This site posed a problem of mixed chemistry: acidic and basic side chains lay close to exposed backbone and a few nonpolar groups, spread over strands, a loop and a short helix. A binder had to cover the greasy parts without stranding the polar ones. The target was a cytoskeleton assembly control protein from Rhodopirellula europaea, possibly a single domain of it, and the binder was an antibody Fv. All structures and binding changes here were computed, not measured.

Target: MTEKKVAKSVDVLDSTKTRTWIDNTGNWGTDGRLVEVRENEIQILKTNGRTCTVPMERLSEADRAYVDSIRAQVSELLFAMASVD

Starting design: VH: DVQLQESGPSLVKPSQTLSLTCSVTGDSITTNTWSWIRKFPGNRLEYMGYVGQKGSTGYNPSLKSRISITRDTSKNQYYLDLNSVTTEDTATYYCANGQGIYWGQGTLVTVSA VL: DIVLTQSPATLSVTPGNSVSLSCRASQSVRGFLHWYQQKSHESPRLLIKFTDELESGIPSRFSGSGSGTDFTLSINSVETEDFGMYFCQQSFDEHPTFGGGTKLEIK

Structure prediction before any mutation:
Amino acid sequence: MTEKKVAKSVDVLDSTKTRTWIDNTGNWGTDGRLVEVRENEIQILKTNGRTCTVPMERLSEADRAYVDSIRAQVSELLFAMASVD
Amino acid sequence: DVQLQESGPSLVKPSQTLSLTCSVTGDSITTNTWSWIRKFPGNRLEYMGYVGQKGSTGYNPSLKSRISITRDTSKNQYYLDLNSVTTEDTATYYCANGQGIYWGQGTLVTVSA
Amino acid sequence: DIVLTQSPATLSVTPGNSVSLSCRASQSVRGFLHWYQQKSHESPRLLIKFTDELESGIPSRFSGSGSGTDFTLSINSVETEDFGMYFCQQSFDEHPTFGGGTKLEIK
């Protein structure tokens, strides 16, 4: 991978914006930014500086769509890097 | 109409596992998040944890090493297991839906030698 | 944990008078603040959700206000059935927390 492509891949998760996260019941929320996507859960860096882990199925539809959009951005960049090789 | 009812033993010995059942009628447990809450002597309420629509769980960090919440969708029930209890776990235990609209009647569990 | 501090601990009132109950949060809860009533030998009953939204079936003499860290439950013209415990609860964090409660009792 070139230095520019690696830097762009890292920037996607490092440049996520703080947002309000709402669960699938609408009753629970927190403020933070997405910092990691795992198979069945995500990590949110809360505005108080601590991280929390949220199960993927607990996310509201809007928050799940947001996570999927970030995952797609990372995947597209990695695919482009592999194709250059 | 949605109704919840707790059941289980009213007396548990220290070091044993406290096991409770919440029976839900009027809705499927797969359509919501379902919680356990307890009320200590002296009117202090503590959120214990939940089970979600597809079976994921989340627990109060103070209980995470001792608590397990499970469910049986065919019986429309969900369960609380609290391991290694002490007298400090004496409380009235409630089940409730995720929005806090529907609550069971509560069941007093005493932990005593 | 987000600590919710309710005051006063006990509030004595003559039926027909109005009261306000305070709940302060240790950090902002972004309006995710709810109020419950609990009478002796009963389960908690949701009164107000999201700061100021009256739950279905709750009398209009109950109302909520506030923002961020400072919240108020108001009862206009207290009735005898209103005596009991009142708890605030936040749902803006990894897990909910409850306030210590205010006991509303007859003067």

H: and L: mark the binder's heavy and light chains, each numbered sequentially rather than by an antibody scheme. Unprefixed residues belong to the target.

## Trial 1: H:56

H:Ser56Arg replaced a CDR-H2 serine that lay against Pro55 and hydrogen-bonded to Glu57 through both backbone and side chain. Introduced into the binder, it gave a severely compromised predicted affinity, with no reliable placement on the target. Arginine looked complementary to the glutamate, but was probably too bulky for so close an approach.

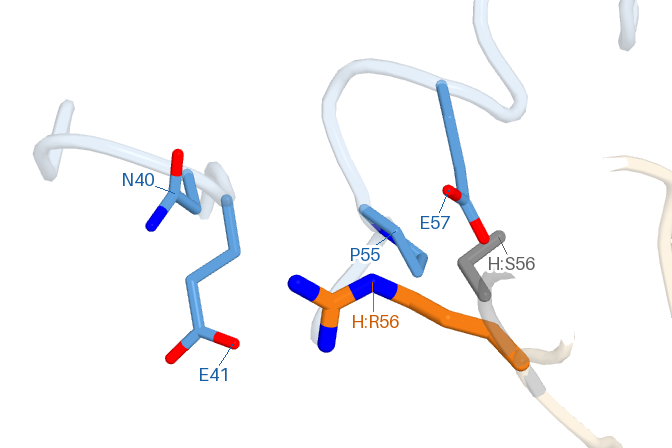
H:Ser56Arg near Pro55 and Glu57, with the old side chain gray, the new one orange and target residues blue. The close-ups each come from a single predicted structure, whose polar contacts are dashed; a bond that most other predictions lack is treated as absent in the text.

## Trial 2: H:32, H:33, L:32

In H:Asn32Ser/H:Thr33Ser/L:Phe32Leu, the original heavy-chain residues only grazed the target around Thr25, whereas the phenylalanine covered Ile22, Asn27, Trp28 and Gly29. The prediction flagged this variant as probably far looser, and its position was unresolved. Losing the broad aromatic face seemed the likeliest cause, though it was not tested alone.

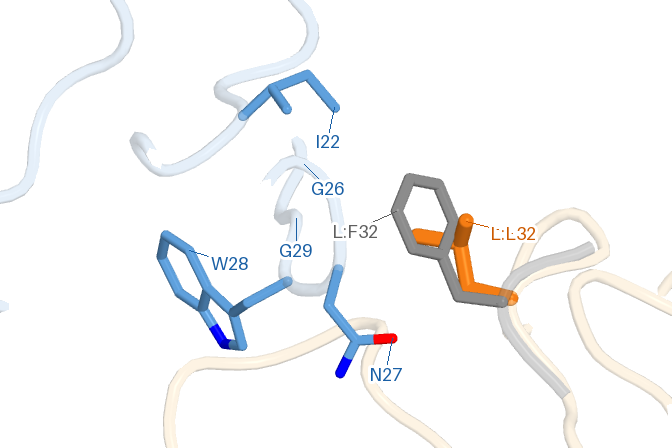
L:Phe32Leu laid onto the earlier pose, beside Ile22, Asn27, Trp28 and Gly29.

## Trial 3: H:53, L:91, L:94

H:Gln53Lys/L:Ser91Thr/L:Glu94Asp changed a glutamine skimming Asn24 and Glu57, a serine bonded to the backbone of Asn27 and Gly29, and a glutamate paired with Lys46. Against the starting design, it likely won on predicted binding, and it became the working design.

H:Lys53 lay along Asn24 and hydrogen-bonded to its backbone, while both light-chain replacements kept their polar links. L:Phe92 reached Thr20, although H:Ser56 lost its backbone bond. The lysine's added contacts may have helped, but credit could not be divided.

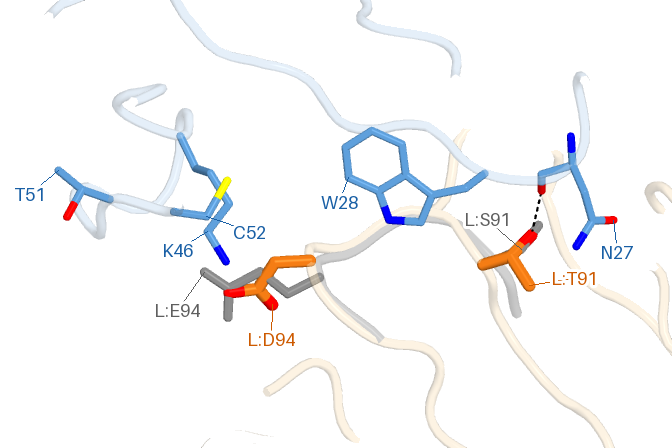
L:Glu94Asp and L:Ser91Thr with Asn27, Trp28, Lys46 and Cys52.

## Trial 4: H:33, H:50, H:56

H:Thr33Ser/H:Tyr50Glu/H:Ser56Ile altered a peripheral threonine, the tyrosine resting on and bonded to Arg58, and the serine at Pro55 and Glu57. Modelled affinity fell sharply, and no convincing complex emerged. Glutamate offered Arg58 a charge but removed the ring, and branched isoleucine may have crowded position 56.

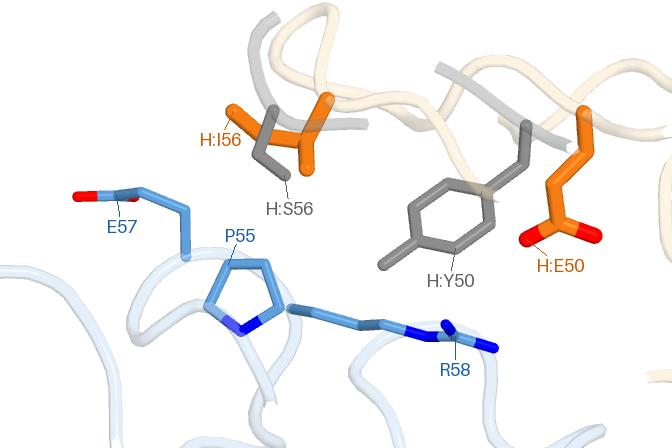
H:Ser56Ile and H:Tyr50Glu facing Pro55, Glu57 and Arg58.

## Trial 5: H:98

H:Gly98Thr added a side chain to a CDR-H3 glycine whose backbone bonded to Asn27. It was flagged as probably tighter in the prediction and was carried forward. The threonine only brushed Thr25 and Asn27, and the original bond disappeared, while H:Lys53 gained a backbone bond to Glu57. These contacts hardly explained the gain; replacing glycine may have steadied the loop.

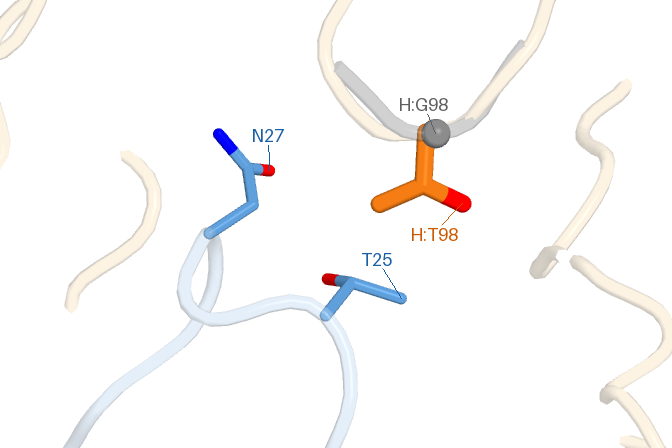
H:Gly98Thr beside Thr25 and Asn27.

## Trial 6: H:50, H:55, L:92

H:Tyr50Asn/H:Gly55Glu/L:Phe92Leu changed the tyrosine on Arg58, a glycine at the edge of Glu57, and the phenylalanine spanning Thr20 and Gly29 to Asp31. Against the working design, it likely lost heavily on computed binding and could not be placed with confidence. Two rings had gone and an acid had arrived near Glu57, any of which could have hurt.

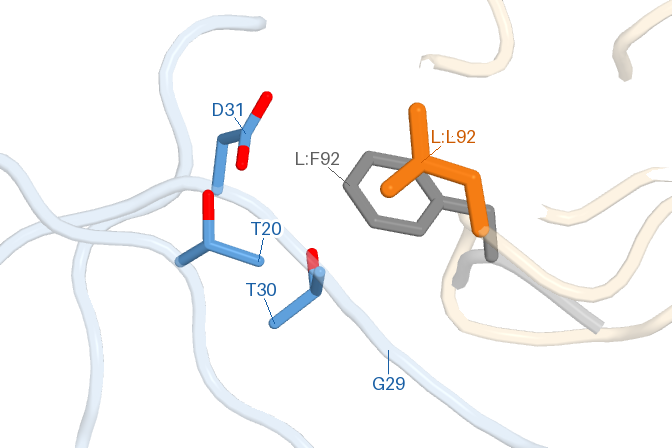
L:Phe92Leu over Thr20, Gly29, Thr30 and Asp31.

## Trial 7: H:99, L:91, L:92

H:Gln99Glu/L:Thr91Leu/L:Phe92Pro replaced a glutamine lightly touching Thr25 and Asn27, the threonine bonded to Asn27 and Gly29, and the neighbouring phenylalanine. Predicted affinity was badly compromised, leaving no dependable structure. Leucine has no hydroxyl, and proline both removed the aromatic ring and constrained the backbone, so CDR-L3 plausibly no longer matched the target strand.

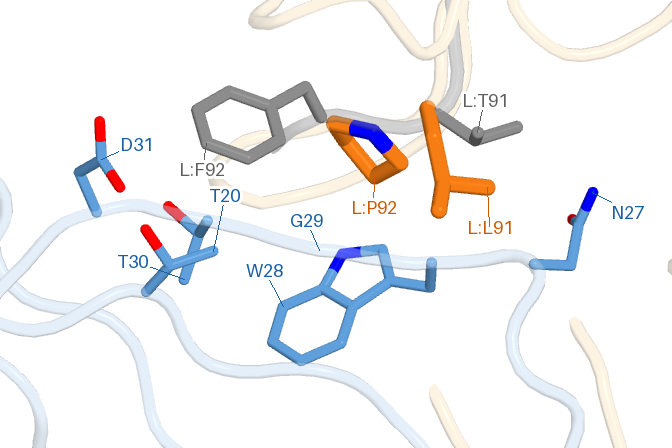
L:Thr91Leu and L:Phe92Pro laid onto the earlier pose, near Thr20 and Asn27 through Asp31.

## Trial 8: H:52, H:100, L:91

H:Gly52Leu/H:Gly100Leu/L:Thr91Ser changed one glycine just reaching Glu57 and another with no persistent contact, and restored the serine facing Asn27 and Gly29. The combination came out as probably tighter in the model and became the working design.

H:Leu52 nestled against Pro55, Glu57 and Arg58, while H:Leu100 stayed clear of the target. L:Ser91 kept the hydrogen bonds and touched Trp28. H:Tyr50 reached Pro55, H:Gln99 settled against Asn27 and H:Ser56 recovered its backbone bond, although H:Lys53 left Asn24. Covering the proline and the aliphatic stems of the charged residues was a plausible, unisolated source of the gain.

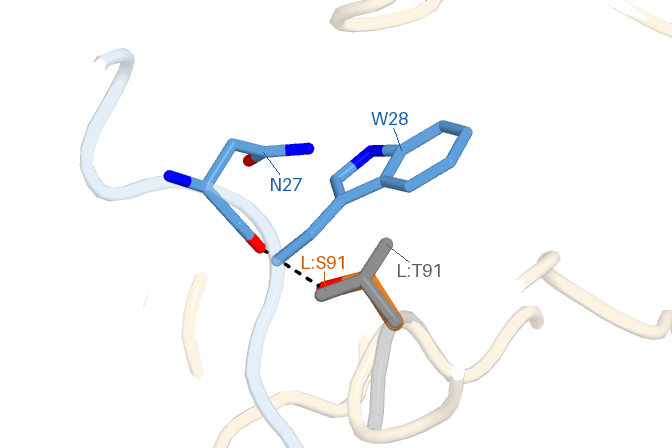
L:Thr91Ser next to Asn27 and Trp28.

## Trial 9: H:56

H:Ser56Ala removed the hydroxyl that bonded to Glu57. Against the working design, it likely tied on predicted binding and was not kept. Alanine preserved the backbone bond and the fit against Pro55 and Glu57, suggesting that small size mattered more here than the hydroxyl.

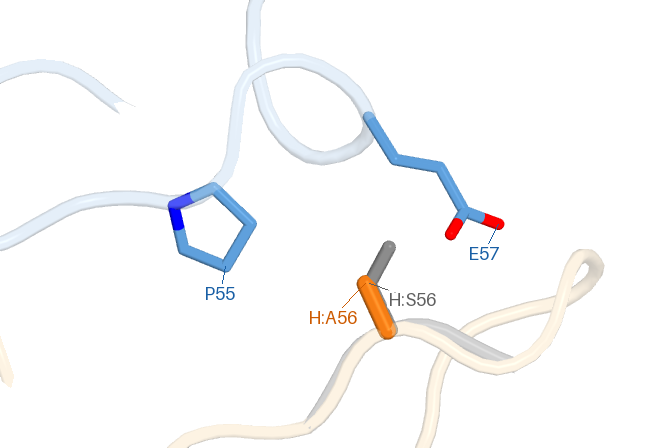
H:Ser56Ala beside Pro55 and Glu57.

## Trial 10: H:52, H:99, L:30

H:Leu52Pro/H:Gln99Arg/L:Arg30His replaced the leucine on the Pro55 patch, the glutamine against Thr25 and Asn27, and an arginine that bonded to Thr20 and paired with Asp31. Computed affinity dropped steeply, with no trustworthy binding mode. Proline may have distorted CDR-H2, and the shorter, largely neutral histidine would be a poor partner for Asp31.

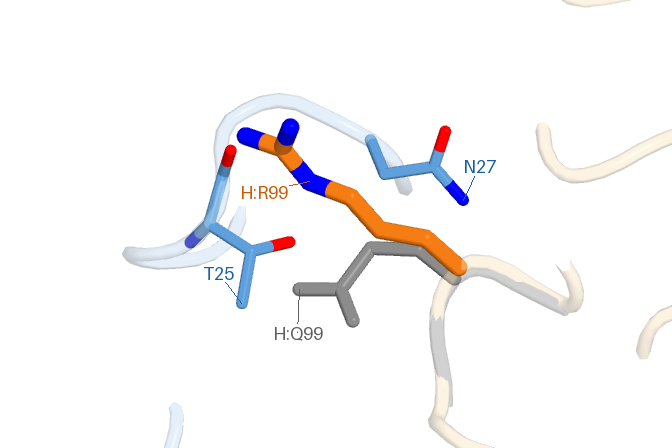
H:Gln99Arg laid onto the earlier pose, near Thr25 and Asn27.

## Trial 11: H:31

H:Thr31Ser trimmed a CDR-H1 residue with no lasting target contact. The prediction marked it as probably indistinguishable from the working design, which stood. Serine made no contact either, so the methyl group apparently mattered little.

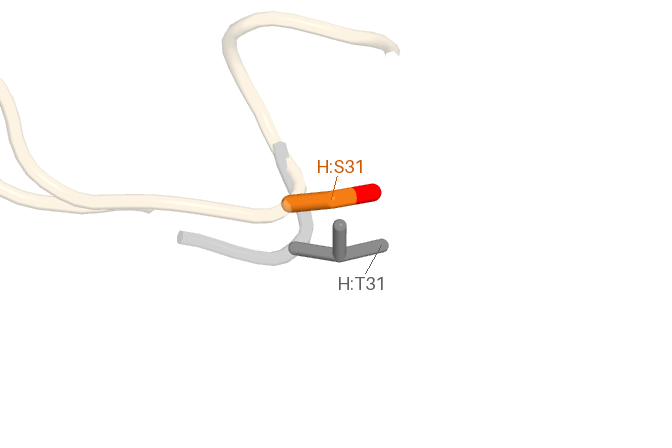
H:Thr31Ser, with no target residue close enough to be drawn.

## Trial 12: H:99, L:91, L:93

H:Gln99Asp/L:Ser91Thr/L:Asp93Gly changed the glutamine on Thr25 and Asn27, the serine at Asn27 to Gly29, and an aspartate that paired with Lys46 and bonded backbone to backbone with Gly29. Against the working design, it likely lost on modelled binding.

H:Asp99 traded packing for a hydrogen bond to Asn27, and L:Thr91 kept the serine's contacts. L:Gly93 gave up both links for a backbone bond to Trp28. These losses may have added up, with none decisive alone.

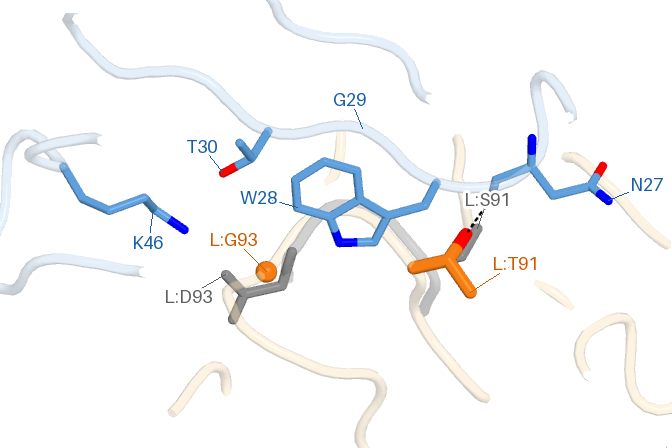
L:Ser91Thr and L:Asp93Gly with Asn27, Trp28, Gly29 and Lys46.

## Trial 13: L:91

L:Ser91Thr alone added a methyl group to the serine contacting Asn27, Trp28 and Gly29. Predicted affinity was conserved, and serine stayed. Threonine made the same contacts, though H:Gln99 eased off Asn27. Either small hydroxyl residue seemed adequate, so this exchange probably explained little in trials 3 and 8.

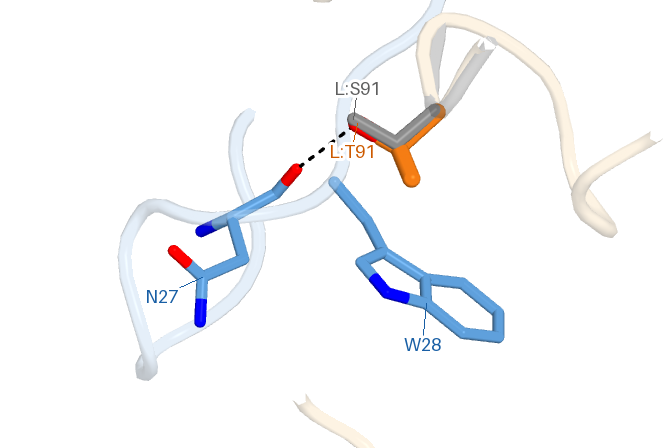
L:Ser91Thr beside Asn27 and Trp28.

## Trial 14: L:27, L:50, L:94

L:Gln27Leu/L:Phe50Pro/L:Asp94Met replaced a glutamine bonded to Asn48, a phenylalanine against Asn27, and an aspartate that paired with Lys46, touched Cys52 and bonded through its backbone to Arg58. The model flagged it as probably much looser.

L:Leu27 lost contact and L:Pro50 scarcely reached Asn27. L:Met94 lay against Gly29, Thr30 and Arg58, with a backbone bond to Gly29. The new contacts apparently could not repay the lost salt bridge, hydrogen bonds and ring.

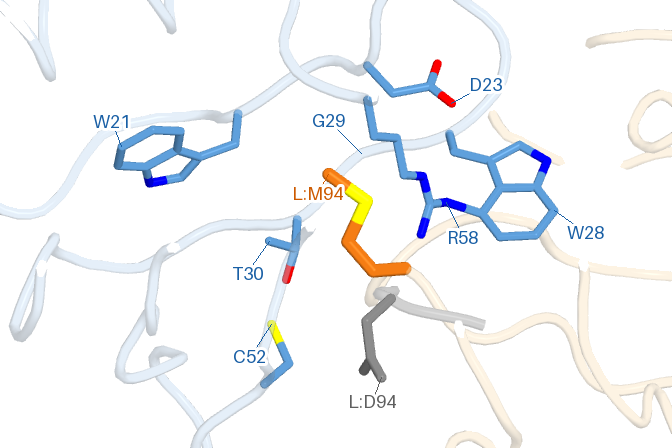
L:Asp94Met among Trp28, Gly29, Thr30, Cys52 and Arg58.

## Trial 15: L:92

L:Phe92Leu, now by itself, replaced the ring lying across Thr20, Gly29, Thr30 and Asp31. Against the working design, it likely lost by a wide margin in predicted binding, and no credible docking remained. Hydrophobicity alone seemed insufficient: a flat ring probably suits the shallow surface at a glycine better than a branched chain. This change could have sufficed to sink trial 6.

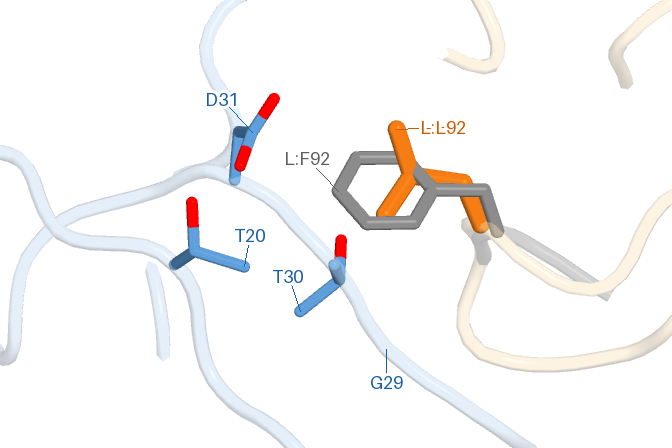
L:Phe92Leu against Thr20, Gly29, Thr30 and Asp31.

## Trial 16: H:33, H:56, L:93

H:Thr33Asp/H:Ser56Ala/L:Asp93Gly changed a threonine now out of contact, the serine at Glu57, and the aspartate linked to Gly29 and Lys46. Modelled affinity was about the same, and the working design stayed.

H:Asp33 sat near the like-charged Glu57, H:Ala56 kept its backbone bond, and L:Gly93 again bonded to Trp28. L:Phe32 reached Gly29 and L:Phe92 exchanged its Thr20 contact for a backbone bond to Thr30, while H:Tyr50 lost its bond to Arg58. The salt bridge from L:Asp93 thus seemed dispensable here, perhaps because L:Asp94 still served Lys46.

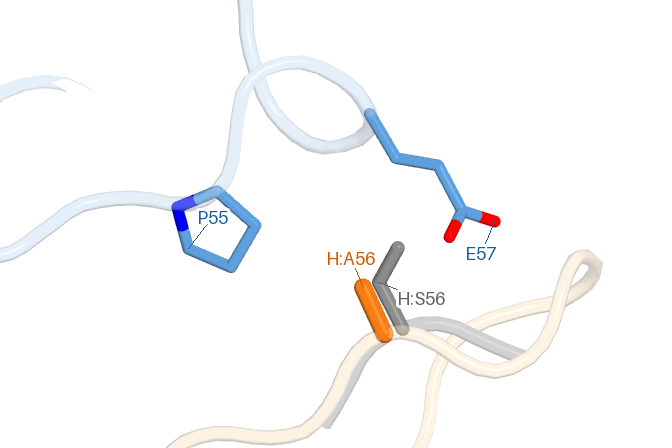
H:Ser56Ala with Pro55 and Glu57.

## Trial 17: H:56, H:99, L:51

H:Ser56Ala/H:Gln99Asp/L:Thr51Ala altered the serine at Glu57, the glutamine on Thr25 and Asn27, and a CDR-L2 threonine away from the target. It was predicted to be probably indistinguishable from the working design and was not adopted. H:Ala56 behaved as before, H:Asp99 bonded to Asn27, and L:Ala51 touched nothing. Each change in trial 12 had now been tolerated elsewhere, pointing to their combination as the problem.

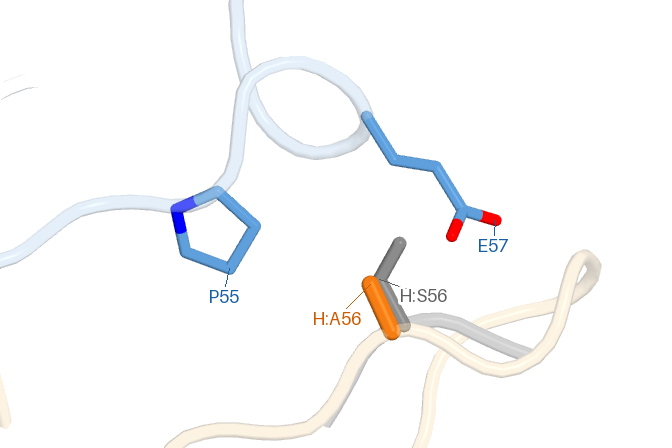
H:Ser56Ala alongside Pro55 and Glu57.

## What the target wanted

The best design came from trial 8 and carried H:Gly52Leu/H:Gln53Lys/H:Gly98Thr/H:Gly100Leu/L:Glu94Asp. It was predicted to bind far better than the start, with moderate confidence in the interface.

Final design: VH: DVQLQESGPSLVKPSQTLSLTCSVTGDSITTNTWSWIRKFPGNRLEYMGYVLKKGSTGYNPSLKSRISITRDTSKNQYYLDLNSVTTEDTATYYCANTQLIYWGQGTLVTVSA VL: DIVLTQSPATLSVTPGNSVSLSCRASQSVRGFLHWYQQKSHESPRLLIKFTDELESGIPSRFSGSGSGTDFTLSINSVETEDFGMYFCQQSFDDHPTFGGGTKLEIK

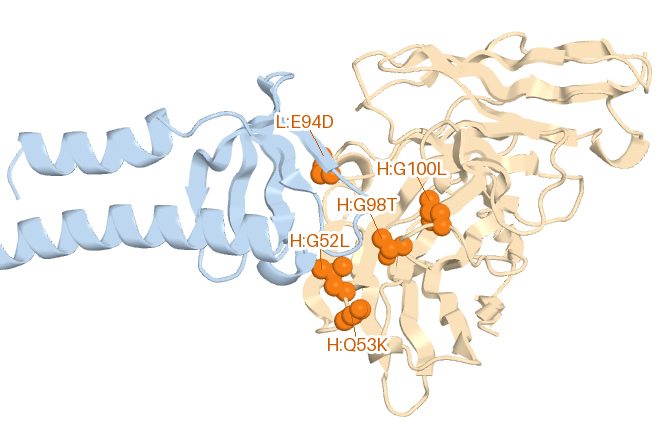
The final complex, with the target pale blue, the binder pale orange and side chains differing from the start as orange spheres.

The predictions favored a light chain fitted closely to the stretch from Asn27 to Asp31. The clearest requirement was the aromatic ring at L:92, with a small hydroxyl residue at L:91. Combined changes also supported, less directly, phenylalanines at L:32 and L:50, arginine at L:30 for Asp31, and an acid at L:94 for Lys46.

On the heavy chain, they favored tyrosine at H:50 and leucine at H:52 over Pro55 and Arg58, and serine or alanine at H:56, with the CDR-H2 backbone bonding to Glu57. Threonine was preferred to glycine at H:98, and finally rested against Trp28. H:31, H:99 and L:93 allowed some latitude. The things to avoid were bulk at H:56, loss of the aromatic faces and, more tentatively, prolines at contact positions or several individually tolerable losses at once.